Researcher: The target is subunit G of the ion-translocating oxidoreductase complex from Pseudomonadota. The site spans several strands and the neighbouring helices and loops, and the binder is a nanobody, numbered sequentially along its chain.

Target sequence: MLLGLFALVGAVLLATSHQATSQAIAQRLKEDLLGSLAMVIPEKLYDNDLVRDSYGFKLKSGDERIIYPAAKKGRLSALAYQVTGQGYGGSILVLIGIDSKGQVLGVRVLQHAETPGLGDKIEVARSKWVLGFNGLSLGNPPAEKWAVKKDGGRFDQFSGATITPRAVVLAVRKGLEFFEHNRLKLLNRQSEAGS

Starting nanobody: DVQLVESGGGLVQPGGSLRLSCAASGFTSSYNIMGWFRQAPGKEREFIGAISSSGGNTYYADSEQGRFTISRDNSKNTLYLQMNSLRPEDTAVYYCAKLLYVPYRGRLVFGAAYWGQGTLVTVSS

Modelled complex:
């Protein structure tokens, strides 16, 4: 199975219930996405339009990851992108903001099908648990500690729900590994070369 | 200022072919995930398919019957839709769009962040 965001699209979004202008609908979707991006990258760090300036980055699997570059006065300050985790109820979509040094600026769960009252504590509205990623990197904590406590790591699992927080921690770790593996290309705003 | 400009629409007889173009400008990168949509009179806008930022992968809606092919030329910042074996039910305004992945009703779907103005395709004898 392909793991990229392109392979996860199984349905066509028809964003209109009436004949509202396509520009009004597109603007609303853009504003919602920009709002989510502002939760993972402080707005003071950029003066560009993250949606306009987004680009596709080809993964080794052949899938695409959309990169939202944040820049101030033409200088890249941060990146945001989405990663997925496999939860108990299905895929968990996680948005990560990372500064140019590979440090987490913010993490938000955008979508999940986890059990209410158990796994839904990954939502910032339900619990501050996800804020615990802020300021961390692969070297802090060390890579082997990027796991839930039950697995020997630093992150709390939830009472009665270990699979859900484990999936998010792994997704964030993979997101940081992606940055580290592709550091030079990402910092130079390059897509896949030689294609 | 971002613009997506479709062209190549027109009147064509059943069984005919058309190639639509979408010229993109105002984006800082040519590596955008792009898609084609259409809207027939009185109907909601319908997804046709999408193409990866490099052009190496395409995805077509389940309702697609293999008559349409999406391609791109990043050096010209242009997206194409080749439509063959056209039928009267293909009559619609055709739109290109820059796509993003968005959450919707517990799923990840393509969402269009920027739309073109559309180009009318009429299939009629």
């Amino acid at each position: 199975m392909l793991l990229g965001l392109f392979a996860l699209v199984g349905a066509v979004l028809l964003a209109t219930s009436h004949q509202a202008t396509s520009q009004a609908i597109a603007q609303r979707l853009k504003e919602d996405l920009l709002g989510s991006l502002a939760m993972v990258i402080p707005e003071k760090l950029y003066d560009n339009d993250l949606v306009r300036d987004s680009y596709g980055f080809k993964l080794k699997s052949g899938d695409e990851r959309i990169i939202y570059p944040a820049a101030k006065k033409g200088r890249l300050s941060a990146l945001a992108y989405q990663v997925t985790g496999q939860g108990y109820g299905g895929s968990i979509l996680v948005l990560i903001g990372i500064d140019s040094k590979g440090q987490v600026l913010g993490v938000r769960v955008l979508q999940h099908a986890e059990t209410p009252g158990l796994g839904d504590k990954i939502e910032v509205a339900r619990s501050k648990w996800v804020l615990g990623f802020n300021g961390l990197s692969l070297g802090n904590p060390p890579a082997e500690k990027w796991a839930v406590k039950k697995d020997g790591g630093r992150f709390d699992q939830f009472s009665g729900a270990t699979i859900t927080p484990r999936a998010v921690v792994l997704a964030v770790r993979k997101g940081l590994e992606f940055f580290e593996h592709n550091r030079l290309k990402l910092l130079n705003r390059q897509s896949e070369a030689g294609s | 200022d971002v613009q997506l400009v479709e062209s190549g629409g027109g009147l064509v007889q059943p069984g005919g072919s058309l190639r639509l173009s979408c010229a993109a400008s105002g984006f800082t990168s040519s590596y955008n995930i792009m898609g084609w949509f259409r809207q027939a009179p009185g109907k909601e806008r319908e997804f046709i398919g999408a193409i990866s930022s490099s052009g190496g992968n395409t995805y077509y809606a389940d309702s697609e019957q293999g008559r349409f092919t999406i391609s791109r030329d990043n050096s010209k910042n242009t997206l194409y839709l080749q439509m063959n074996s056209l039928r009267p039910e293909d009559t619609a305004v055709y739109y290109c769009a820059k796509l993003l992945y968005v959450p919707y009703r517990g799923r990840l779907v393509f969402g269009a962040a920027y739309w073109g103005q559309g180009t009318l395709v009429t299939v009629s004898s």

Modeller: Every structure here is a prediction, and every verdict on binding is computed from those structures rather than measured. Each round changes the running best nanobody and is compared with it.

Researcher: What comes of p.Ser54Asp in CDR2 with p.Arg107Glu in CDR3?

Modeller: The design is predicted to bind far better and becomes the running best. Binder Ser54 only grazes target Glu64, whereas Asp54 forms a salt bridge with target Lys58. Position 107 stays at the fringe of target Gln111, and binder Tyr101 gains a hydrogen bond to the Glu64 backbone. The new charge pair is a plausible cause, though neither change is tested alone.

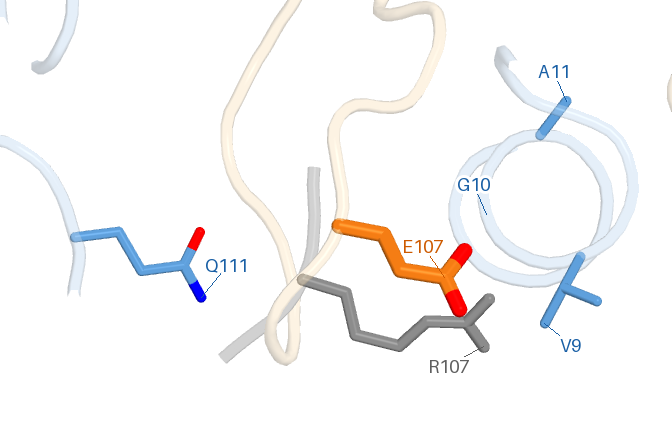
The p.Arg107Glu change, with the old side chain gray, the new one orange, and target residues including Ala11 and Gln111 blue. Only one of the repeated predictions is pictured each time, with dashes for its possible hydrogen bonds; the discussion ignores those that don't recur across predictions.

Researcher: With both carried forward, what about p.Lys98Gln and p.Val109Gln in CDR3?

Modeller: That pair ranks far lower. Binder Lys98 hydrogen-bonds to the backbones of target Val51, Arg52 and Ser54, and to that serine's side chain. Gln98 keeps only the Val51 backbone and Ser54 side-chain bonds, perhaps because it is shorter and uncharged. Gln109 meets target Ala15, where valine had no steady partner. The pose shifts, bringing binder Phe110 onto target Leu8 and taking binder Tyr114 off Val51.

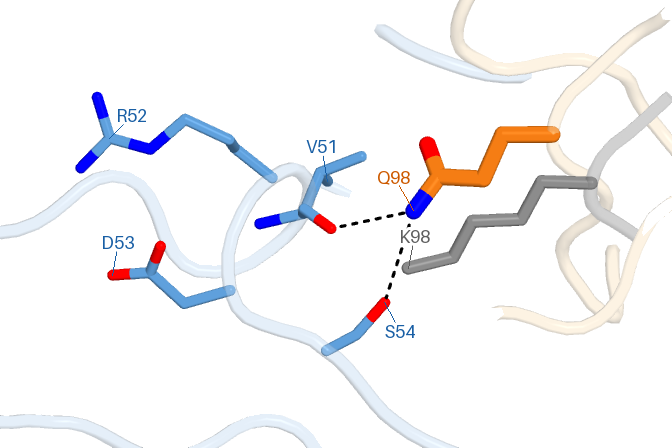
The p.Lys98Gln change beside target Val51, Arg52, Asp53 and Ser54.

Researcher: And p.Tyr31Ile in CDR1 with p.Tyr101Pro in CDR3?

Modeller: They are predicted to be severely damaging. Binder Tyr31 pairs backbone to backbone with target Gly56, while Tyr101 bonds to the target's Glu64 backbone and rests against its Ile66. The variant cannot be placed reliably, so its contacts are unknown. Proline removes the aromatic ring and may also distort the loop.

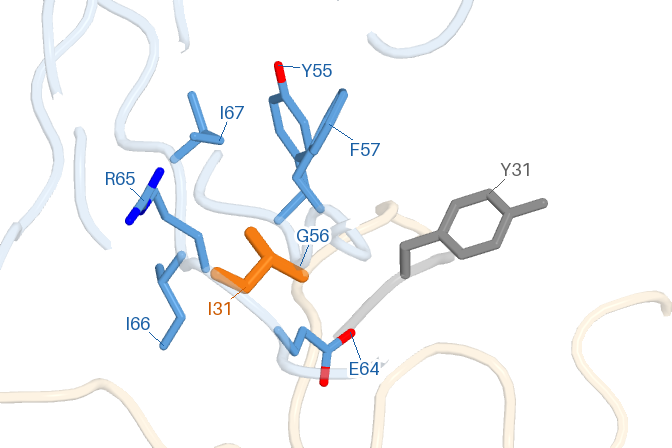
The p.Tyr31Ile change laid onto the earlier pose, near target Tyr55 and Gly56.

Researcher: How do p.Ser53Met in CDR2 and p.Leu100Gly in CDR3 fare?

Modeller: The modelled interaction gets much weaker, with no dependable pose. Binder Ser53 holds target Glu64 through both backbone and side-chain hydrogen bonds, and Leu100 nestles against target Val51, Ile66 and Tyr68. Methionine lacks the hydroxyl and glycine offers that hydrophobic patch no side chain, so either could be responsible.

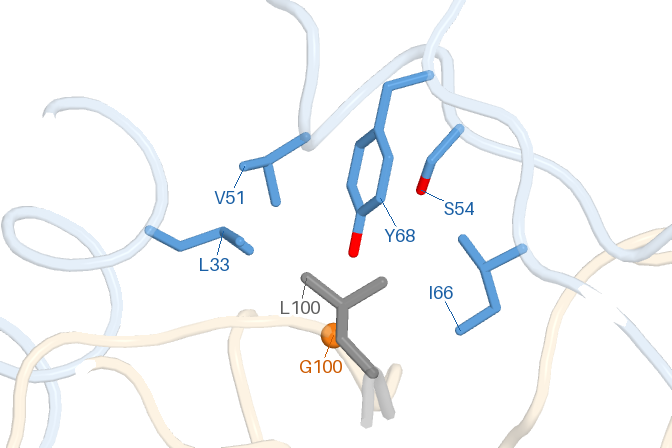
The p.Leu100Gly change laid onto the earlier pose, with target Val51, Ile66 and Tyr68.

Researcher: What about p.Ser52Lys in CDR2 and p.Tyr104Thr in CDR3?

Modeller: This variant is predicted to bind far worse. Binder Ser52 merely brushes target Glu64, as Tyr104 does target Gln111, and the new pose is uncertain. Such faint contacts do not explain the drop.

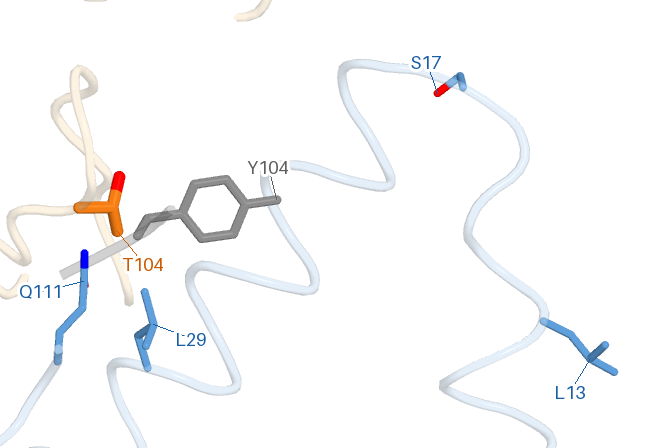
The p.Tyr104Thr change with target Leu13, Ser17, Leu29 and Gln111.

Researcher: Suppose CDR3 takes p.Lys98Leu and p.Leu108Phe?

Modeller: Together they are predicted to destabilize the complex greatly. Leucine's side chain cannot donate the hydrogen bonds that binder Lys98 gives target Val51, Arg52 and Ser54. Binder Leu108 lies against target Leu93, where a ring might fit less well. Without a trustworthy pose, both explanations remain inferences.

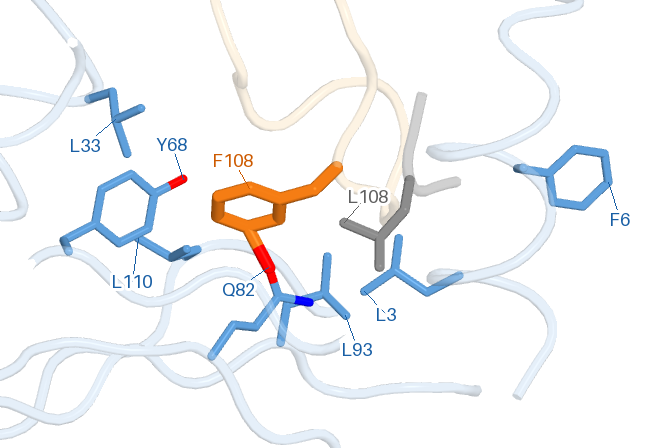
The p.Leu108Phe change among target Tyr68, Gln82, Leu93 and Leu110.

Researcher: What happens with p.Ser53Gly and p.Lys98Pro?

Modeller: The design ranks far lower, and its placement is unresolved. Glycine removes the binder hydroxyl that engages target Glu64, and proline removes the amine that engages the target backbone around Arg52. Two polar attachments are probably weakened at once, and loop flexibility may alter too.

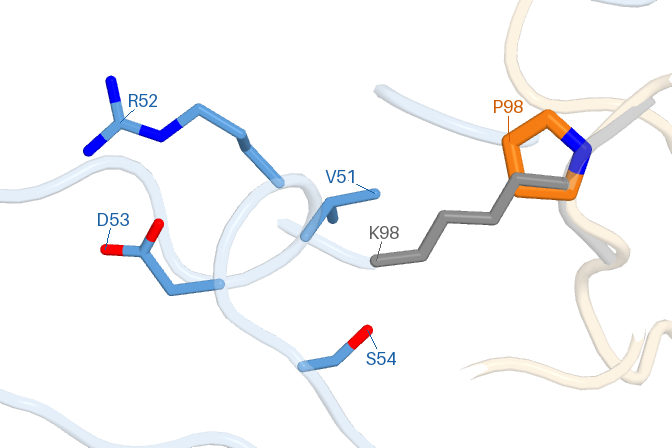
The p.Lys98Pro change laid onto the earlier pose, beside target Val51 through Ser54.

Researcher: And p.Ser53Pro with p.Tyr101Leu?

Modeller: Predicted binding is much worse, with no credible pose. Proline has neither serine's hydroxyl nor a backbone NH to offer target Glu64. Leucine could still suit target Ile66, but its side chain cannot hydrogen-bond to the Glu64 backbone. This round cannot divide the blame.

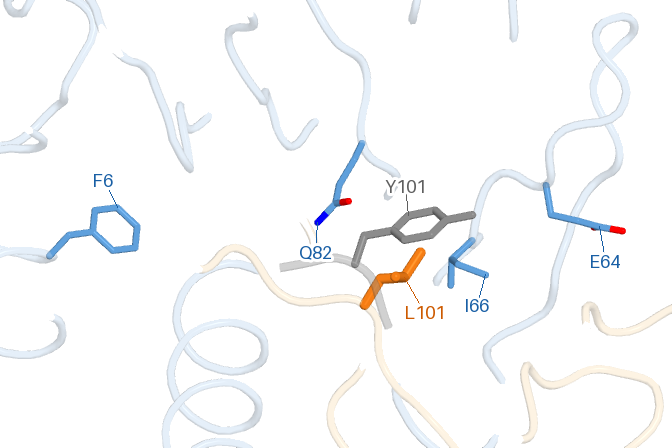
The p.Tyr101Leu change with target Phe6, Glu64, Ile66 and Gln82.

Researcher: What do two tyrosines do, p.Ser52Tyr and p.Leu100Tyr?

Modeller: They make the modelled interaction far weaker. Binder Ser52 sits just within reach of target Glu64, and Leu100 already covers target Val51, Ile66 and Tyr68. Large rings might crowd either spot, although the variant's pose is too doubtful to show that.

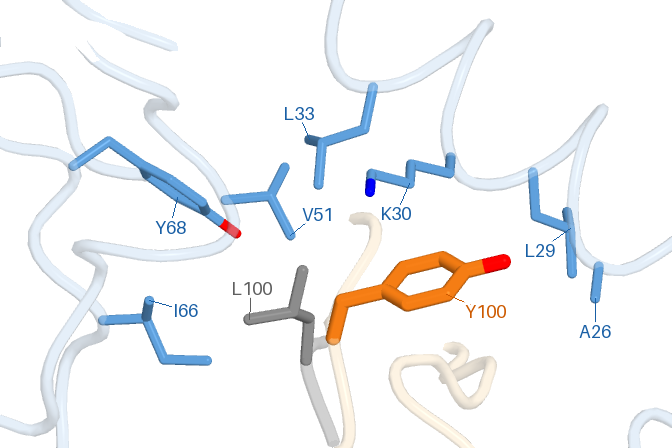
The p.Leu100Tyr change laid onto the earlier pose, near target Val51, Ile66 and Tyr68.

Researcher: How about p.Ser52Arg with p.Gly111Ala in CDR3?

Modeller: It ranks far below the running best. Arg52 turns a glancing contact with target Glu64 into packing and a salt bridge, and Ala111 reaches target Ala26, where glycine had no steady contact. But the pose shifts: binder Ile33 leaves Glu64, and binder Lys98 loses its bonds to the target's Val51 and Arg52 backbones. The new contacts apparently fail to repay those lost.

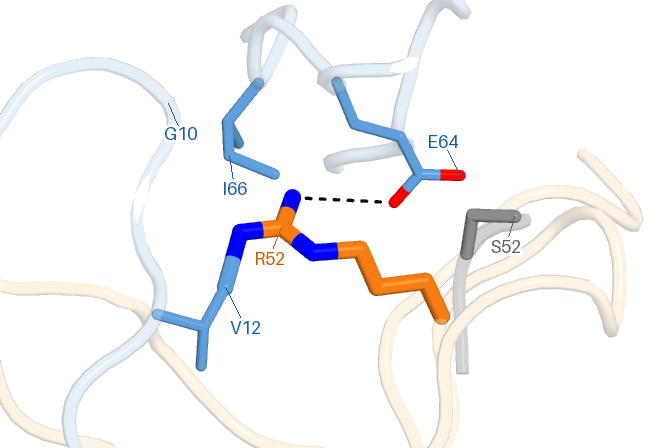
The p.Ser52Arg change with target Gly10, Val12, Glu64 and Ile66.

Researcher: What follows from p.Leu100Glu and p.Glu107His?

Modeller: The pair is predicted to be very damaging, and no reliable pose emerges. Binder Glu107 hardly meets target Gln111, whereas Leu100 sits against target Val51, Ile66 and Tyr68. Burying a carboxylate on such a nonpolar surface is generally costly, which makes it the likelier cause.

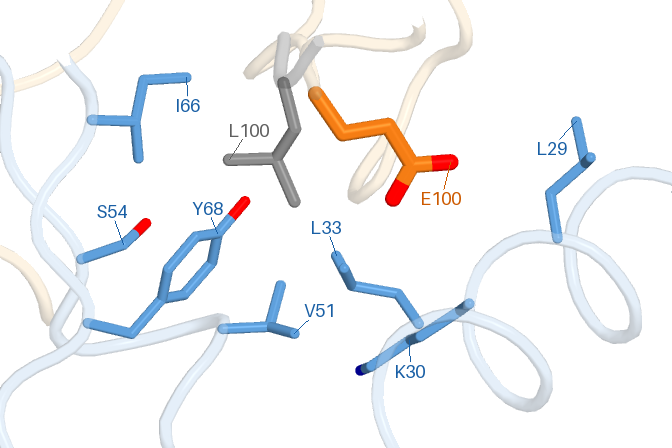
The p.Leu100Glu change laid onto the earlier pose, with target Val51, Ile66 and Tyr68.

Researcher: And p.Arg105Ser with p.Tyr114Thr, both in CDR3?

Modeller: They are predicted to destabilize the complex strongly. Binder Arg105 only skims target Gln111, but Tyr114 hydrogen-bonds to target Asp49 and leans on target Val51 and Arg52. Threonine is probably too short to do both jobs, though the variant's contacts cannot be read with confidence.

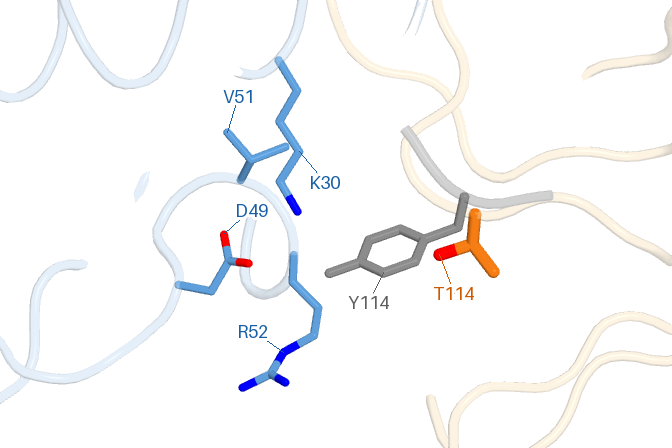
The p.Tyr114Thr change beside target Lys30, Asp49, Val51 and Arg52.

Researcher: What is the verdict on p.Ser53Gln with p.Tyr101Phe?

Modeller: Much worse predicted binding, and an unsettled pose. Glutamine can hydrogen-bond but may be too long to copy serine's hold on target Glu64. Phenylalanine keeps a ring for target Ile66 while giving up the hydroxyl available to the Glu64 backbone. Their effects cannot be separated here.

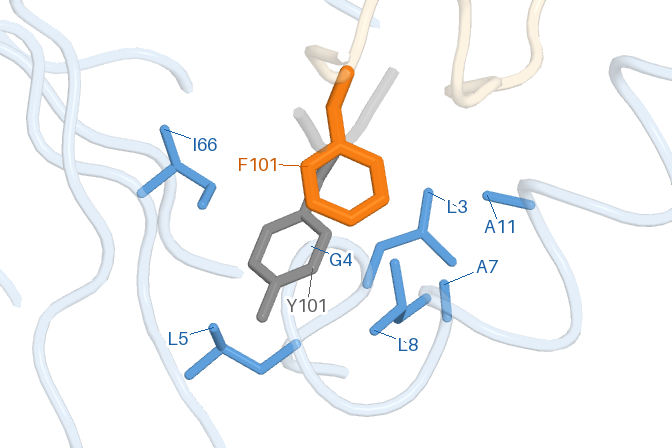
The p.Tyr101Phe change with target Ala7, Leu8 and Ile66.

Researcher: What about p.Ser29Val in CDR1 and p.Phe110Ile in CDR3?

Modeller: The result ranks far lower and has no convincing pose. In the running best, Ser29 has only marginal contact with target Tyr55, and Phe110 with target Leu14. The contacts leave this loss unexplained.

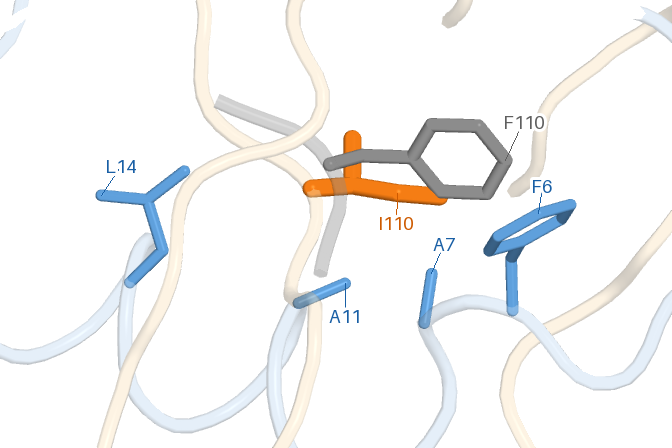
The p.Phe110Ile change laid onto the earlier pose, near target Phe6, Ala7, Ala11 and Leu14.

Researcher: How does the binder respond to p.Tyr31Asn and p.Asp54Lys?

Modeller: Its modelled interaction gets far weaker. Lys54 replaces the salt-bridge partner of target Lys58 with a like charge, so repulsion is a reasonable guess. Asn31 could in principle keep the backbone bond to target Gly56, but the pose is too uncertain to tell.

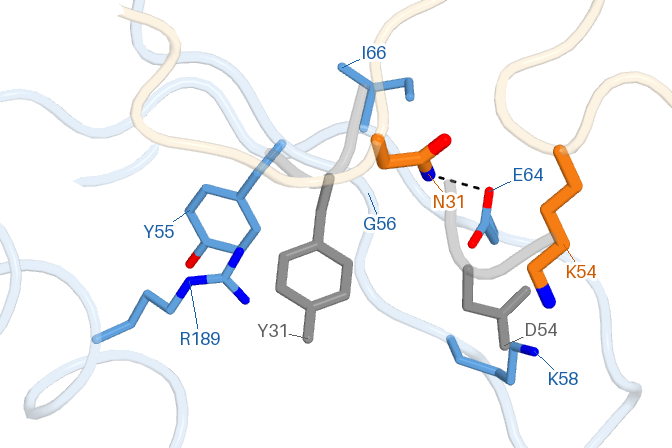
The p.Tyr31Asn and p.Asp54Lys changes with target Gly56, Lys58 and Glu64.

Researcher: And p.Tyr101Phe with p.Gly111Leu?

Modeller: This pair is predicted to be advantageous, and both changes enter the running best. Where glycine had no lasting contact, Leu111 lies against Ala26, Leu29 and Lys30 on a target helix. Phe101 stays on target Ile66 but loses the bond to the target's Glu64 backbone. The pose shifts, adding binder Ser53 against target Gly56 and binder Val102 against target Leu33.

Covering the helix's nonpolar surface plausibly drives the gain, though p.Gly111Leu is never tried alone. The hydroxyl at 101 is dispensable in this setting, which casts suspicion on p.Ser53Gln in the earlier pairing.

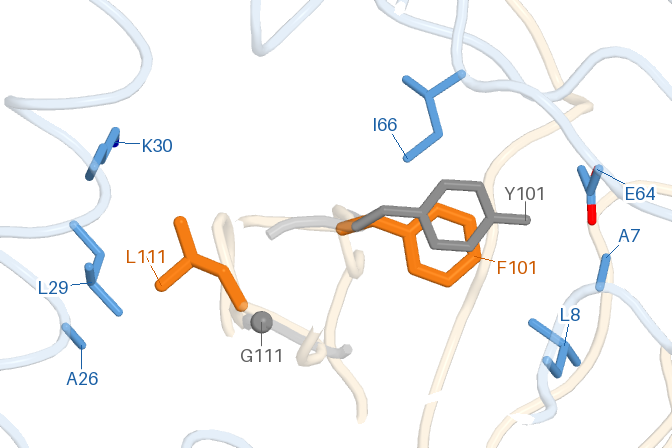
The p.Tyr101Phe and p.Gly111Leu changes with target Ala26, Leu29, Lys30 and Ile66.

Researcher: From there, what do p.Leu100Val and p.Phe101Ile do?

Modeller: They are predicted to be tolerated, ranking about the same, so the running best stands. Val100 keeps target Ile66 but no longer reaches target Val51 or Tyr68. Ile101 also keeps Ile66 and adds target Phe6 and Ala7, while binder Ser53 comes off target Gly56. The packing gained may offset the packing lost.

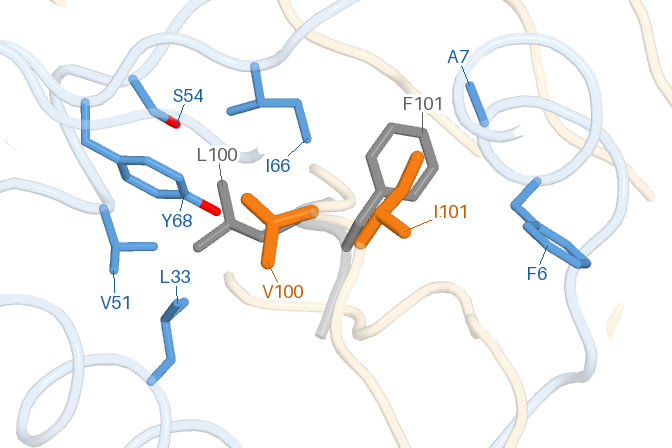
The p.Leu100Val and p.Phe101Ile changes among target Phe6, Ala7, Val51, Ile66 and Tyr68.

Researcher: What about p.Tyr31Arg with p.Ser53Thr?

Modeller: That design is predicted to bind worse and is not kept. Arg31 retains the backbone bond to target Gly56, adding packing on target Tyr55 and a salt bridge with target Glu192. Thr53 preserves serine's contacts and also presses on target Glu64. However, binder Asp54 now sits near the like charge of Glu64, binder Phe27 leaves target Arg52, and binder Thr28 loses its hydrogen bond and packing with target Asp53. Those indirect costs seem to outweigh the gains.

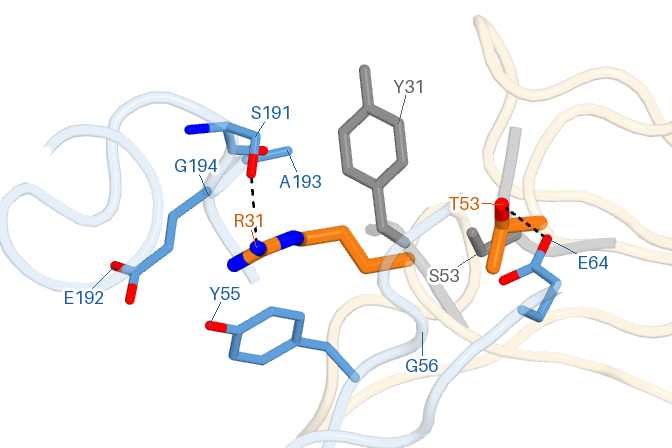
The p.Tyr31Arg and p.Ser53Thr changes with target Tyr55, Gly56, Glu64 and Glu192.

Researcher: Which design is best overall?

Modeller: The one carrying p.Ser54Asp, p.Tyr101Phe, p.Arg107Glu and p.Gly111Leu. It ranks far higher than the start, and its interface is predicted with confidence.

Final nanobody: DVQLVESGGGLVQPGGSLRLSCAASGFTSSYNIMGWFRQAPGKEREFIGAISSDGGNTYYADSEQGRFTISRDNSKNTLYLQMNSLRPEDTAVYYCAKLLFVPYRGELVFLAAYWGQGTLVTVSS

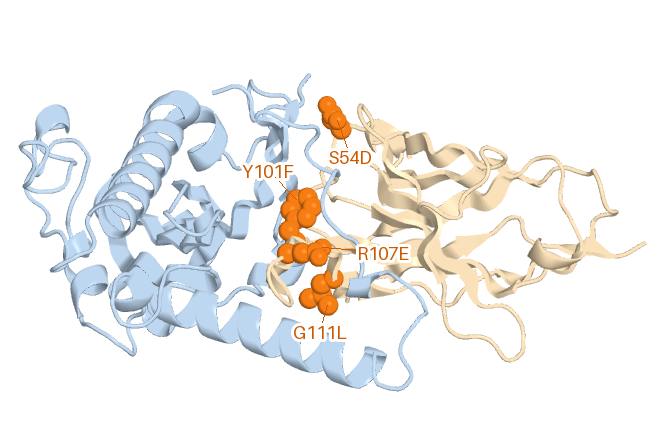
The whole final complex, with the target pale blue, the binder pale orange, and side chains that differ from the start as orange spheres.

Researcher: So what does this target want from a binder?

Modeller: Since changes come in pairs, preferences at single positions are inferences. Along the target's strands, the predictions favor well-placed polar groups on the binder: a small Ser53 for target Glu64, an acidic Asp54 for target Lys58, and Lys98 reaching the backbone of target Val51, Arg52 and Ser54. In CDR1, they favor keeping Tyr31 paired with target Gly56, Phe27 on target Arg52 and Thr28 on target Asp53.

They also favor hydrophobic coverage from CDR3: an aliphatic residue at 100 and a nonpolar one at 101 around target Ile66, and leucine at 111 against the target helix. Binder Tyr114 supplies both a ring for target Val51 and Arg52 and a hydroxyl for target Asp49.

The predictions argue against replacing binder Ser53 or Lys98, enlarging 52, putting a positive charge at 54, or using glycine, glutamate or tyrosine at 100. They also discourage adding a salt bridge at the expense of established contacts elsewhere.